The target is a diguanylate cyclase from Desulfobacter, possibly a single domain of it: MNEDFIPVKRSQISLFKNFPLFYFSKENEPLLYKKEGELLKAPRIKEEQFPDLFIRTSDREGASSALYKTMNAHLTETIFSQGIVPTRQALSTLVQEALEGPLNISGKMLPETIEILFQGYNQNKTLVEALAKLSSSSDQLVEHTVNILSLSMQFCTFHHYTEAKAKTLGVSAILHDIGCTELPPEILNTNAKLSDAQFKEFQSHTVKGYRTIKDSACFKPEIALVALEHHERLDGSGYPKGNTEISEDAQLIGLINSYEPLTYRGTSHHGEPQKPYNSLQILKNEVMAGQYNRQMFVNFCSCLTQ

The starting design is a 70-residue minibinder: MKFSKFSKEKLTILLMLTDYLLETGDKDAQEKLVDFLSENYSKKDIDLAFEVAKEYDVDDDIVDEIYEKQ

Computed backbone of the complex, before any changes:
Amino acid sequence: MNEDFIPVKRSQISLFKNFPLFYFSKENEPLLYKKEGELLKAPRIKEEQFPDLFIRTSDREGASSALYKTMNAHLTETIFSQGIVPTRQALSTLVQEALEGPLNISGKMLPETIEILFQGYNQNKTLVEALAKLSSSSDQLVEHTVNILSLSMQFCTFHHYTEAKAKTLGVSAILHDIGCTELPPEILNTNAKLSDAQFKEFQSHTVKGYRTIKDSACFKPEIALVALEHHERLDGSGYPKGNTEISEDAQLIGLINSYEPLTYRGTSHHGEPQKPYNSLQILKNEVMAGQYNRQMFVNFCSCLTQ
Amino acid sequence: MKFSKFSKEKLTILLMLTDYLLETGDKDAQEKLVDFLSENYSKKDIDLAFEVAKEYDVDDDIVDEIYEKQ
Repeated sequence: MNEDFIPVKRSQISLFKNFPLFYFSKENEPLLYKKEGELLKAPRIKEEQFPDLFIRTSDREGASSALYKTMNAHLTETIFSQGIVPTRQALSTLVQEALEGPLNISGKMLPETIEILFQGYNQNKTLVEALAKLSSSSDQLVEHTVNILSLSMQFCTFHHYTEAKAKTLGVSAILHDIGCTELPPEILNTNAKLSDAQFKEFQSHTVKGYRTIKDSACFKPEIALVALEHHERLDGSGYPKGNTEISEDAQLIGLINSYEPLTYRGTSHHGEPQKPYNSLQILKNEVMAGQYNRQMFVNFCSCLTQ
Repeated sequence: MKFSKFSKEKLTILLMLTDYLLETGDKDAQEKLVDFLSENYSKKDIDLAFEVAKEYDVDDDIVDEIYEKQ
């Protein structure tokens, strides 16, 4: 593996016009494929023999910044001109970059992403209902994260959050599971019941995500706390610590995070995806048992009736 | 006003929430939600949503209260 190069996703190659792109020879030598400022033709990119392309590691931050600028502009266009499917696809791309890319760039650029989405939700109620219900065959972590973000923005718009508050919650939603990027794929990519050992390893995403966000020094402390605490429960039955004192944003993201798989993806415990009102009955029983904030549950149910 | 699958789902959730607020003793919020339902939905629409909601232990008393205010 050459540490001086980072792979570029084939779907994103056209976004890197201003960066030299490279491929590797059979002898594992980096060779210039395109110069800075050159455009690649779309038919060539789609060819089966098209090589895997790379950017230099030293270009990572500049490339990430350029990606966000292009994708935030595209997100605006999809929301106001194109429709729900392109909007979901744009969000998936942005979430993927937030989870895998340099956090100092994400810290600068994600607030604009949230602003665009929040403004879009305020202006288009059909967008609100449709985005969380869409499914793709893409990365399960990315799909989950887009659903949590979409439901969080639905909550924010229904309850008239300030833009500043919505930005904090939206960034928290995007990053809450960033620690999962350090987990083995066999733990992440299955709906099958995890062994006790696998479940313990899965739980570590909370601490790993907290450390990753905190050590970047690019985000408000409450955003790192959401990653740490979104699996804690008010009766102490949660993890990683069994705490009963849980930050408000982590309580909300945790509630939404429990609803999302019940309704949209299915769970090993309850099987196939449930109707919203059935998912809410399951959550109601957990609220009455003391796991979640009662008023927050009321507020979440209310926003789903929009 | 056309009642759709989408509208029936939302009204079902609202009936379940109304019952939850009564069960937890939040009478001010419950009464406000009853008032909202009585003002915004027909008896026919509420009846259709209640067919589902009663499977989740929503009591007849909830819908009767709504109908009294209509």

The site is largely helical. The binder's first helix lies across the target's Tyr277, Leu280, Met288, Phe297, Val298, Cys301 and Thr305, with salt bridges to the target's Glu129 and Lys284. Every target residue named here is numbered above 100, so lower numbers belong to the binder.

Structures and outcomes alike are computed rather than measured, with each effect judged by comparing predicted interfaces. Each mutant is made from the baseline, the best design so far, and compared with it.

## Mutant 1

The binder's Glu23, in helix 1, forms a salt bridge with the target's Lys284, while Tyr41, in a loop, makes no lasting target contact. What does Glu23→Asp/Tyr41→Phe do?

Result: Predicted affinity is much higher, and both edits enter the baseline. Asp23 keeps the salt bridge, and Phe41 stays off the target. The binder shifts, so that Glu9 leaves the target's Pro276 and pairs with Lys133, Thr12 reaches Pro276, and Ile13 meets Cys301. Lys10 gives up its salt bridge to Glu129 and its hydrogen bond to the Gln306 backbone. The shorter acid may favor this seating, but the two edits cannot be separated.

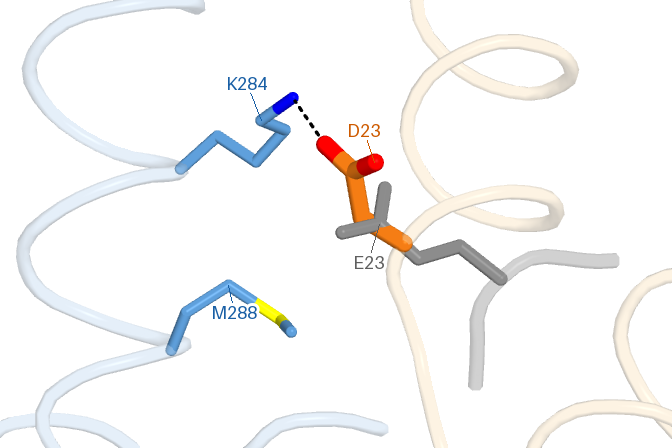
Glu23→Asp near Lys284 and Met288, with the old side chain gray, the new one orange and target residues blue. Only one of the repeated predictions is pictured each time, with dashes for its possible hydrogen bonds; a bond that most other predictions lack is treated as absent in the text.

## Mutant 2

Lys32, in the binder's helix 2, only grazes the target's Gln295. How does Lys32→Leu fare?

Result: It is expected to hurt badly, and the binder can no longer be placed with confidence. Leucine may suit a polar neighbor poorly, though so faint a contact does not explain so large a loss.

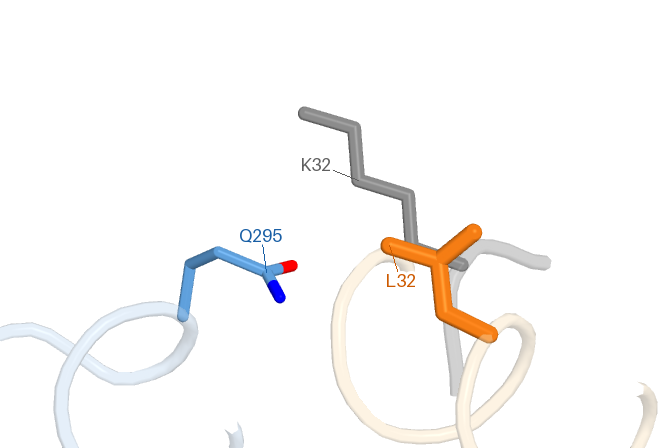
Lys32→Leu beside the target's Gln295.

## Mutant 3

In helix 1, Tyr20 rests against the target's Lys284, Met288, Phe297 and Val298, and Asp23 pairs with Lys284. What follows from Tyr20→Phe/Asp23→Asn?

Result: The pair is predicted to diminish binding sharply, and no reliable complex emerges. One edit removes a hydroxyl and the other a negative charge, both from residues touching Lys284. Either or both could be responsible.

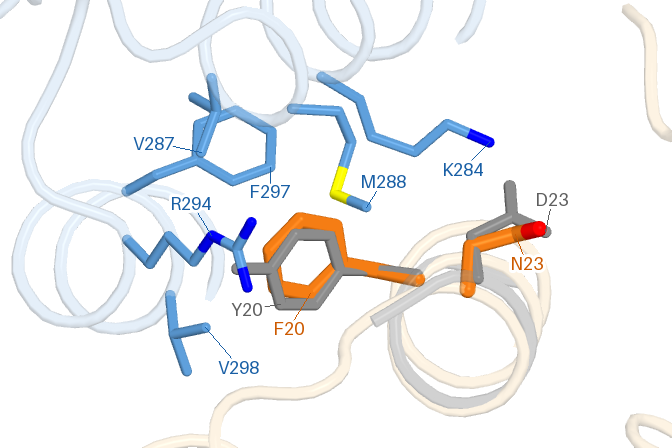
Tyr20→Phe/Asp23→Asn with the target's Lys284, Val287, Met288, Arg294, Phe297 and Val298.

## Mutant 4

Glu9, in helix 1, forms a salt bridge with the target's Lys133. What is the effect of Glu9→Lys?

Result: Predicted affinity is far lower, and the binder's placement becomes uncertain. The likely cause is repulsion, since a positive side chain would now face Lys133.

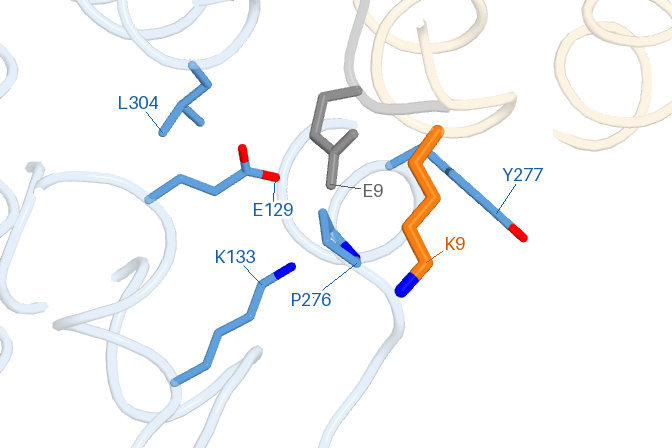
Glu9→Lys with the target's Glu129, Lys133, Pro276, Tyr277 and Leu304.

## Mutant 5

Thr12, in helix 1, sits against the target's Pro276 and Tyr277. What happens with Thr12→Ser?

Result: The edit is predicted to be very damaging, leaving no well-defined binding position. Serine keeps the hydroxyl but lacks the methyl group, which probably supplies the packing against these two rings.

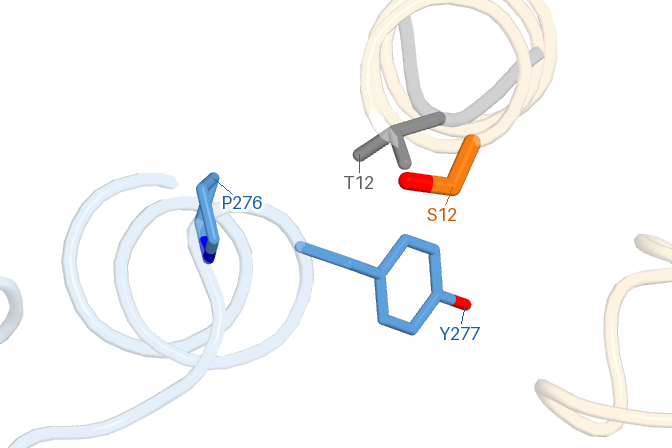
Thr12→Ser beside the target's Pro276 and Tyr277.

## Mutant 6

Leu15, also in helix 1, just brushes the target's Tyr277. How does Leu15→Tyr compare with the baseline?

Result: Predicted binding is greatly diminished, with no dependable model of the complex. The larger ring may crowd Tyr277 or the binder's own helices, but the contacts do not settle this.

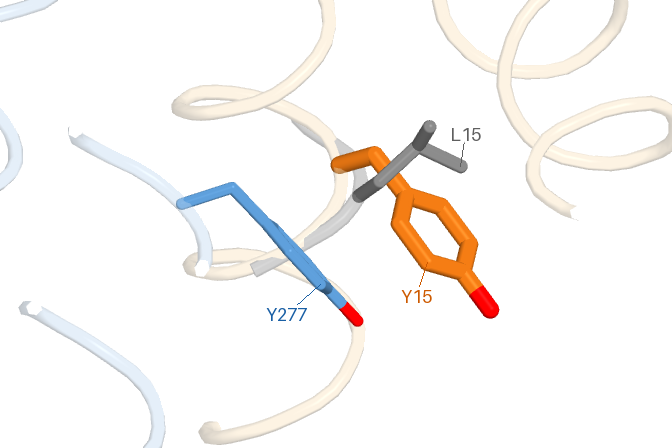
Leu15→Tyr near the target's Tyr277.

## Mutant 7

Leu33, in helix 2, touches the target's Val298. What does Leu33→Ile change?

Result: This edit is expected to help, and it joins the baseline. Ile33 still touches Val298, while the binder's Asp26 now reaches Arg294 and its Phe36 reaches Thr305. Isoleucine is similarly hydrophobic but branches nearer the backbone, which may settle helix 2 and the preceding loop more closely against the target.

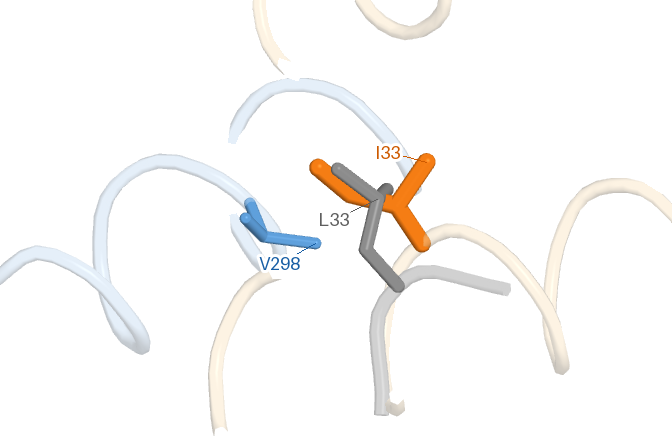
Leu33→Ile beside the target's Val298.

## Mutant 8

Met16, in helix 1, lies among the target's Tyr277, Leu280, Gln281 and Lys284. What comes of Met16→Phe?

Result: Predicted affinity is much lower. Phe16 keeps Leu280, Gln281 and Lys284 but trades Tyr277 for Phe297. In helix 4, Asp60 loses its packing and backbone hydrogen bond with the target's Asn278, and Val63 comes off Tyr277. Flexible methionine seems to fit a space where a rigid ring pushes another part of the binder away.

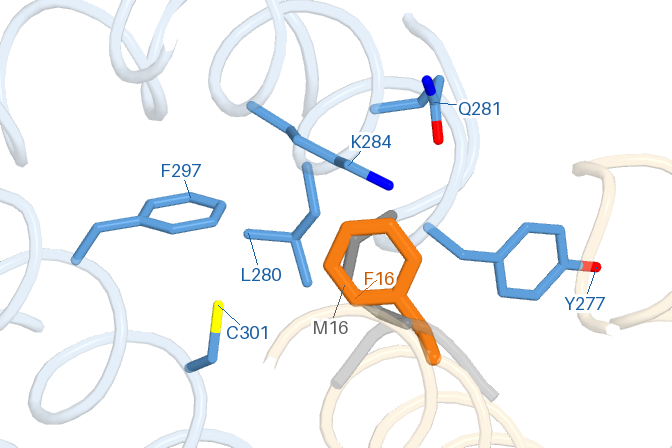
Met16→Phe among the target's Tyr277, Leu280, Gln281, Lys284, Phe297 and Cys301.

## Mutant 9

Val34, in helix 2, has no consistent contact with the target. What should be expected of Val34→Ile?

Result: It is predicted to be severely damaging, and no convincing bound arrangement is found. Target contacts offer no explanation, although the extra carbon might disturb the binder's internal packing.

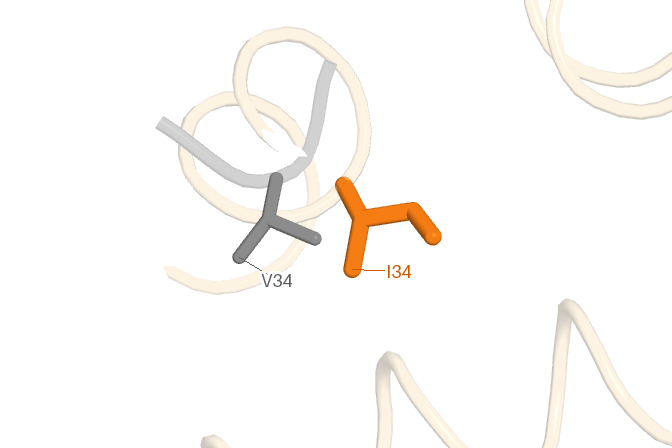
Val34→Ile, with no target residue close enough to be drawn.

## Mutant 10

Phe36, in helix 2, lies against the target's Phe158, Ser302 and Thr305, and the loop residue Asp59 skims Tyr277 and Asn278. How does Phe36→Tyr/Asp59→Ser turn out?

Result: Together they are expected to hurt a great deal. Neither new residue holds a target contact, and the binder moves. Glu9 gains the target's Pro276 and Lys10 gains Gln306, but Thr12 loses Pro276 and Ile13 loses Cys301 and Leu304. The added hydroxyl may fit poorly near Phe158, though the edit at position 59 could also contribute.

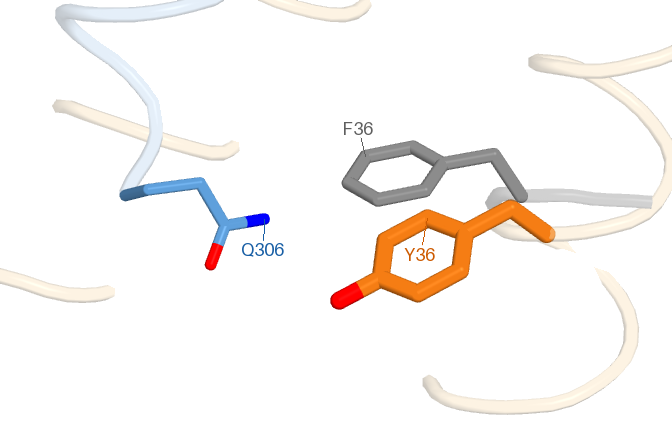
Phe36→Tyr with the target's Gln306.

## Mutant 11

In the current baseline, which carries Ile33, Lys32 rests against the target's Gln295. What does Lys32→Leu do in this setting?

Result: Once again predicted affinity is far lower, and the complex is poorly defined. The same outcome in two backgrounds suggests that lysine's reach or charged tip matters at this polar part of the site.

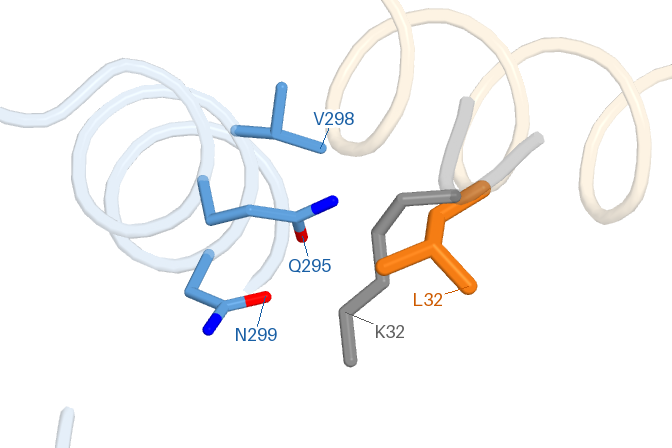
Lys32→Leu with the target's Gln295, Val298 and Asn299.

## Mutant 12

Ile33 contacts the target's Val298, while Asp59 lightly meets Tyr277 and Asn278. What is the effect of Ile33→Asn/Asp59→Gln?

Result: The combination is predicted to diminish binding strongly, and neither new side chain stays on the target. In the shifted complex, Phe6 meets the target's Thr305, Glu9 meets Pro276 and Lys10 pairs with Glu129, while Thr12 leaves Pro276 and Ile13 leaves Cys301 and Leu304. This partly resembles the starting arrangement. Polar asparagine is plausibly a poor partner for Val298, but its effect is not isolated.

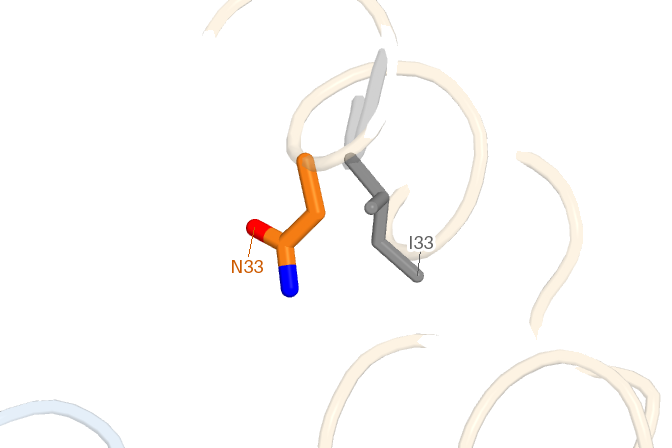
Ile33→Asn, with no target residue near enough to be drawn.

## Mutant 13

Ala29, in helix 2, makes only glancing contact with the target's Gln295. How does Ala29→Val fare?

Result: It is predicted to boost binding and is carried into the baseline. Val29 leans on the target's Arg294, Asp26 forms a salt bridge with that arginine, and Lys32 gains a hydrogen bond to Asn299. The larger nonpolar side chain may steady the arginine where Asp26 can pair with it.

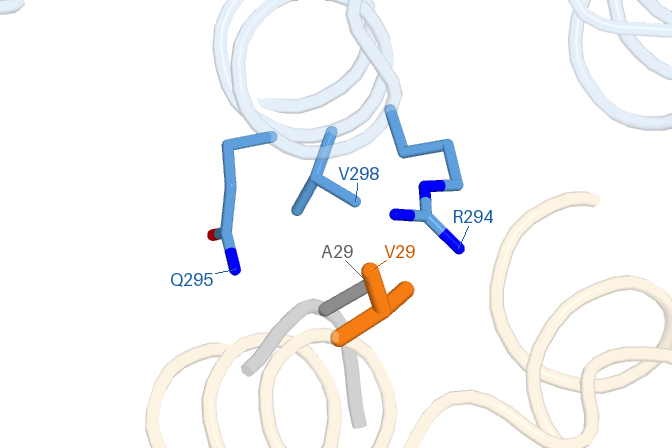
Ala29→Val with the target's Arg294, Gln295 and Val298.

## Mutant 14

Glu9 pairs with the target's Lys133, and its helix 1 neighbor Lys10 touches Thr305. What follows from Glu9→Asn/Lys10→Arg?

Result: The pair is predicted to be tolerated, with about the same binding, so the baseline stands. Asn9 makes a hydrogen bond to the backbone of the target's Gln306 in place of the salt bridge, and Arg10 keeps Thr305. The bridge thus appears replaceable, at least alongside Arg10, which supports repulsion as the trouble with Lys9.

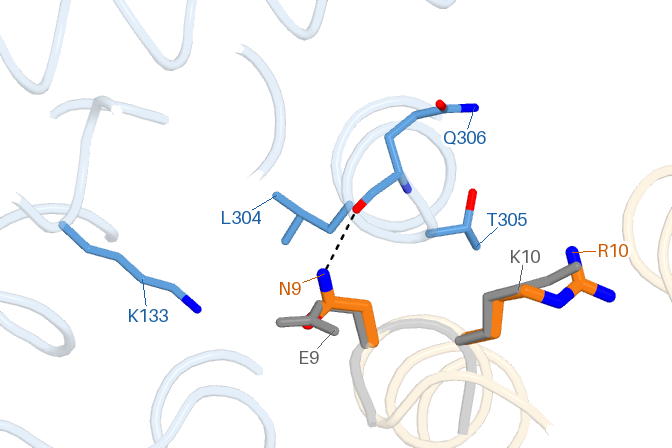
Glu9→Asn/Lys10→Arg with the target's Lys133, Leu304, Thr305 and Gln306.

## Mutant 15

Val63, in helix 4, sits against the target's Tyr277. What does Val63→Ile do?

Result: Predicted affinity is essentially unchanged, and the edit is not kept. Ile63 still meets Tyr277. Asp19 gains a hydrogen bond to the target's Gln281, while Asp60 loses packing and a backbone hydrogen bond with Asn278, so the changes may cancel.

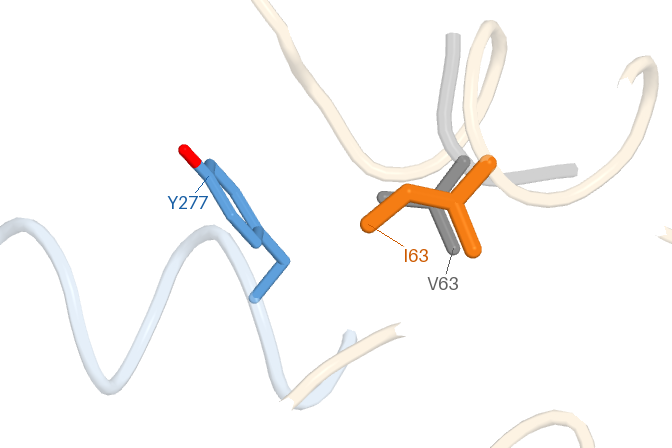
Val63→Ile beside the target's Tyr277.

## What this target wants

The best design overall is mutant 13, which carries Glu23→Asp/Ala29→Val/Leu33→Ile/Tyr41→Phe. Its interface is modelled with confidence, and its predicted affinity is much higher than the starting design's.

Its sequence is: MKFSKFSKEKLTILLMLTDYLLDTGDKDVQEKIVDFLSENFSKKDIDLAFEVAKEYDVDDDIVDEIYEKQ

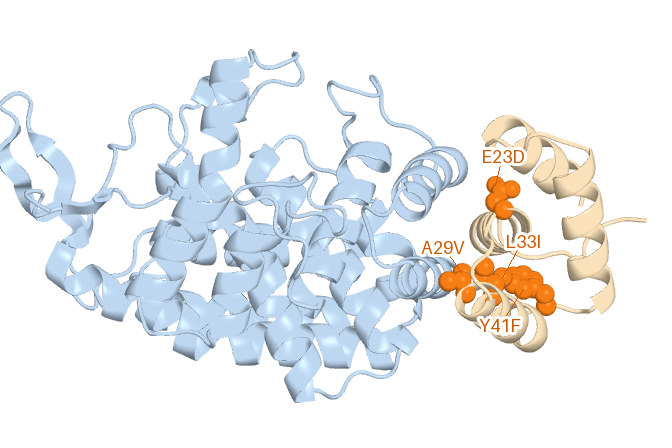
The whole final complex, with the target pale blue, the binder pale orange and the side chains that differ from the start as orange spheres.

The predictions favor a largely nonpolar face on helix 1. Thr12 covers the target's Pro276 and Tyr277, flexible Met16 reaches Tyr277 and Leu280, Ile13 and Leu17 meet around Cys301, and Tyr20 spans Met288, Phe297 and Val298. Helix 2 extends this face with Val29 on Arg294, Ile33 on Val298 and Phe36 by Phe158. In helix 4, either valine or isoleucine at position 63 serves against Tyr277.

Around this center, the favored design matches the target's positive charges with acids: Asp19 and Asp23 for Lys284, Asp26 for Arg294, Asp64 for Lys275, and the apparently replaceable Glu9 for Lys133. Lys32 and Asp60 add hydrogen bonds to the target's Asn299 and Asn278, respectively.

The predictions argue against lysine at binder position 9, serine at 12, leucine at 32, and the bulkier replacements tried at 15, 16 and 34. They also disfavor Phe20 with Asn23, Tyr36 with Ser59, and Asn33 with Gln59, though these are known only as pairs. Overall, they favor closely fitted nonpolar side chains bordered by complementary charges, at a site where even one carbon added or removed can matter greatly.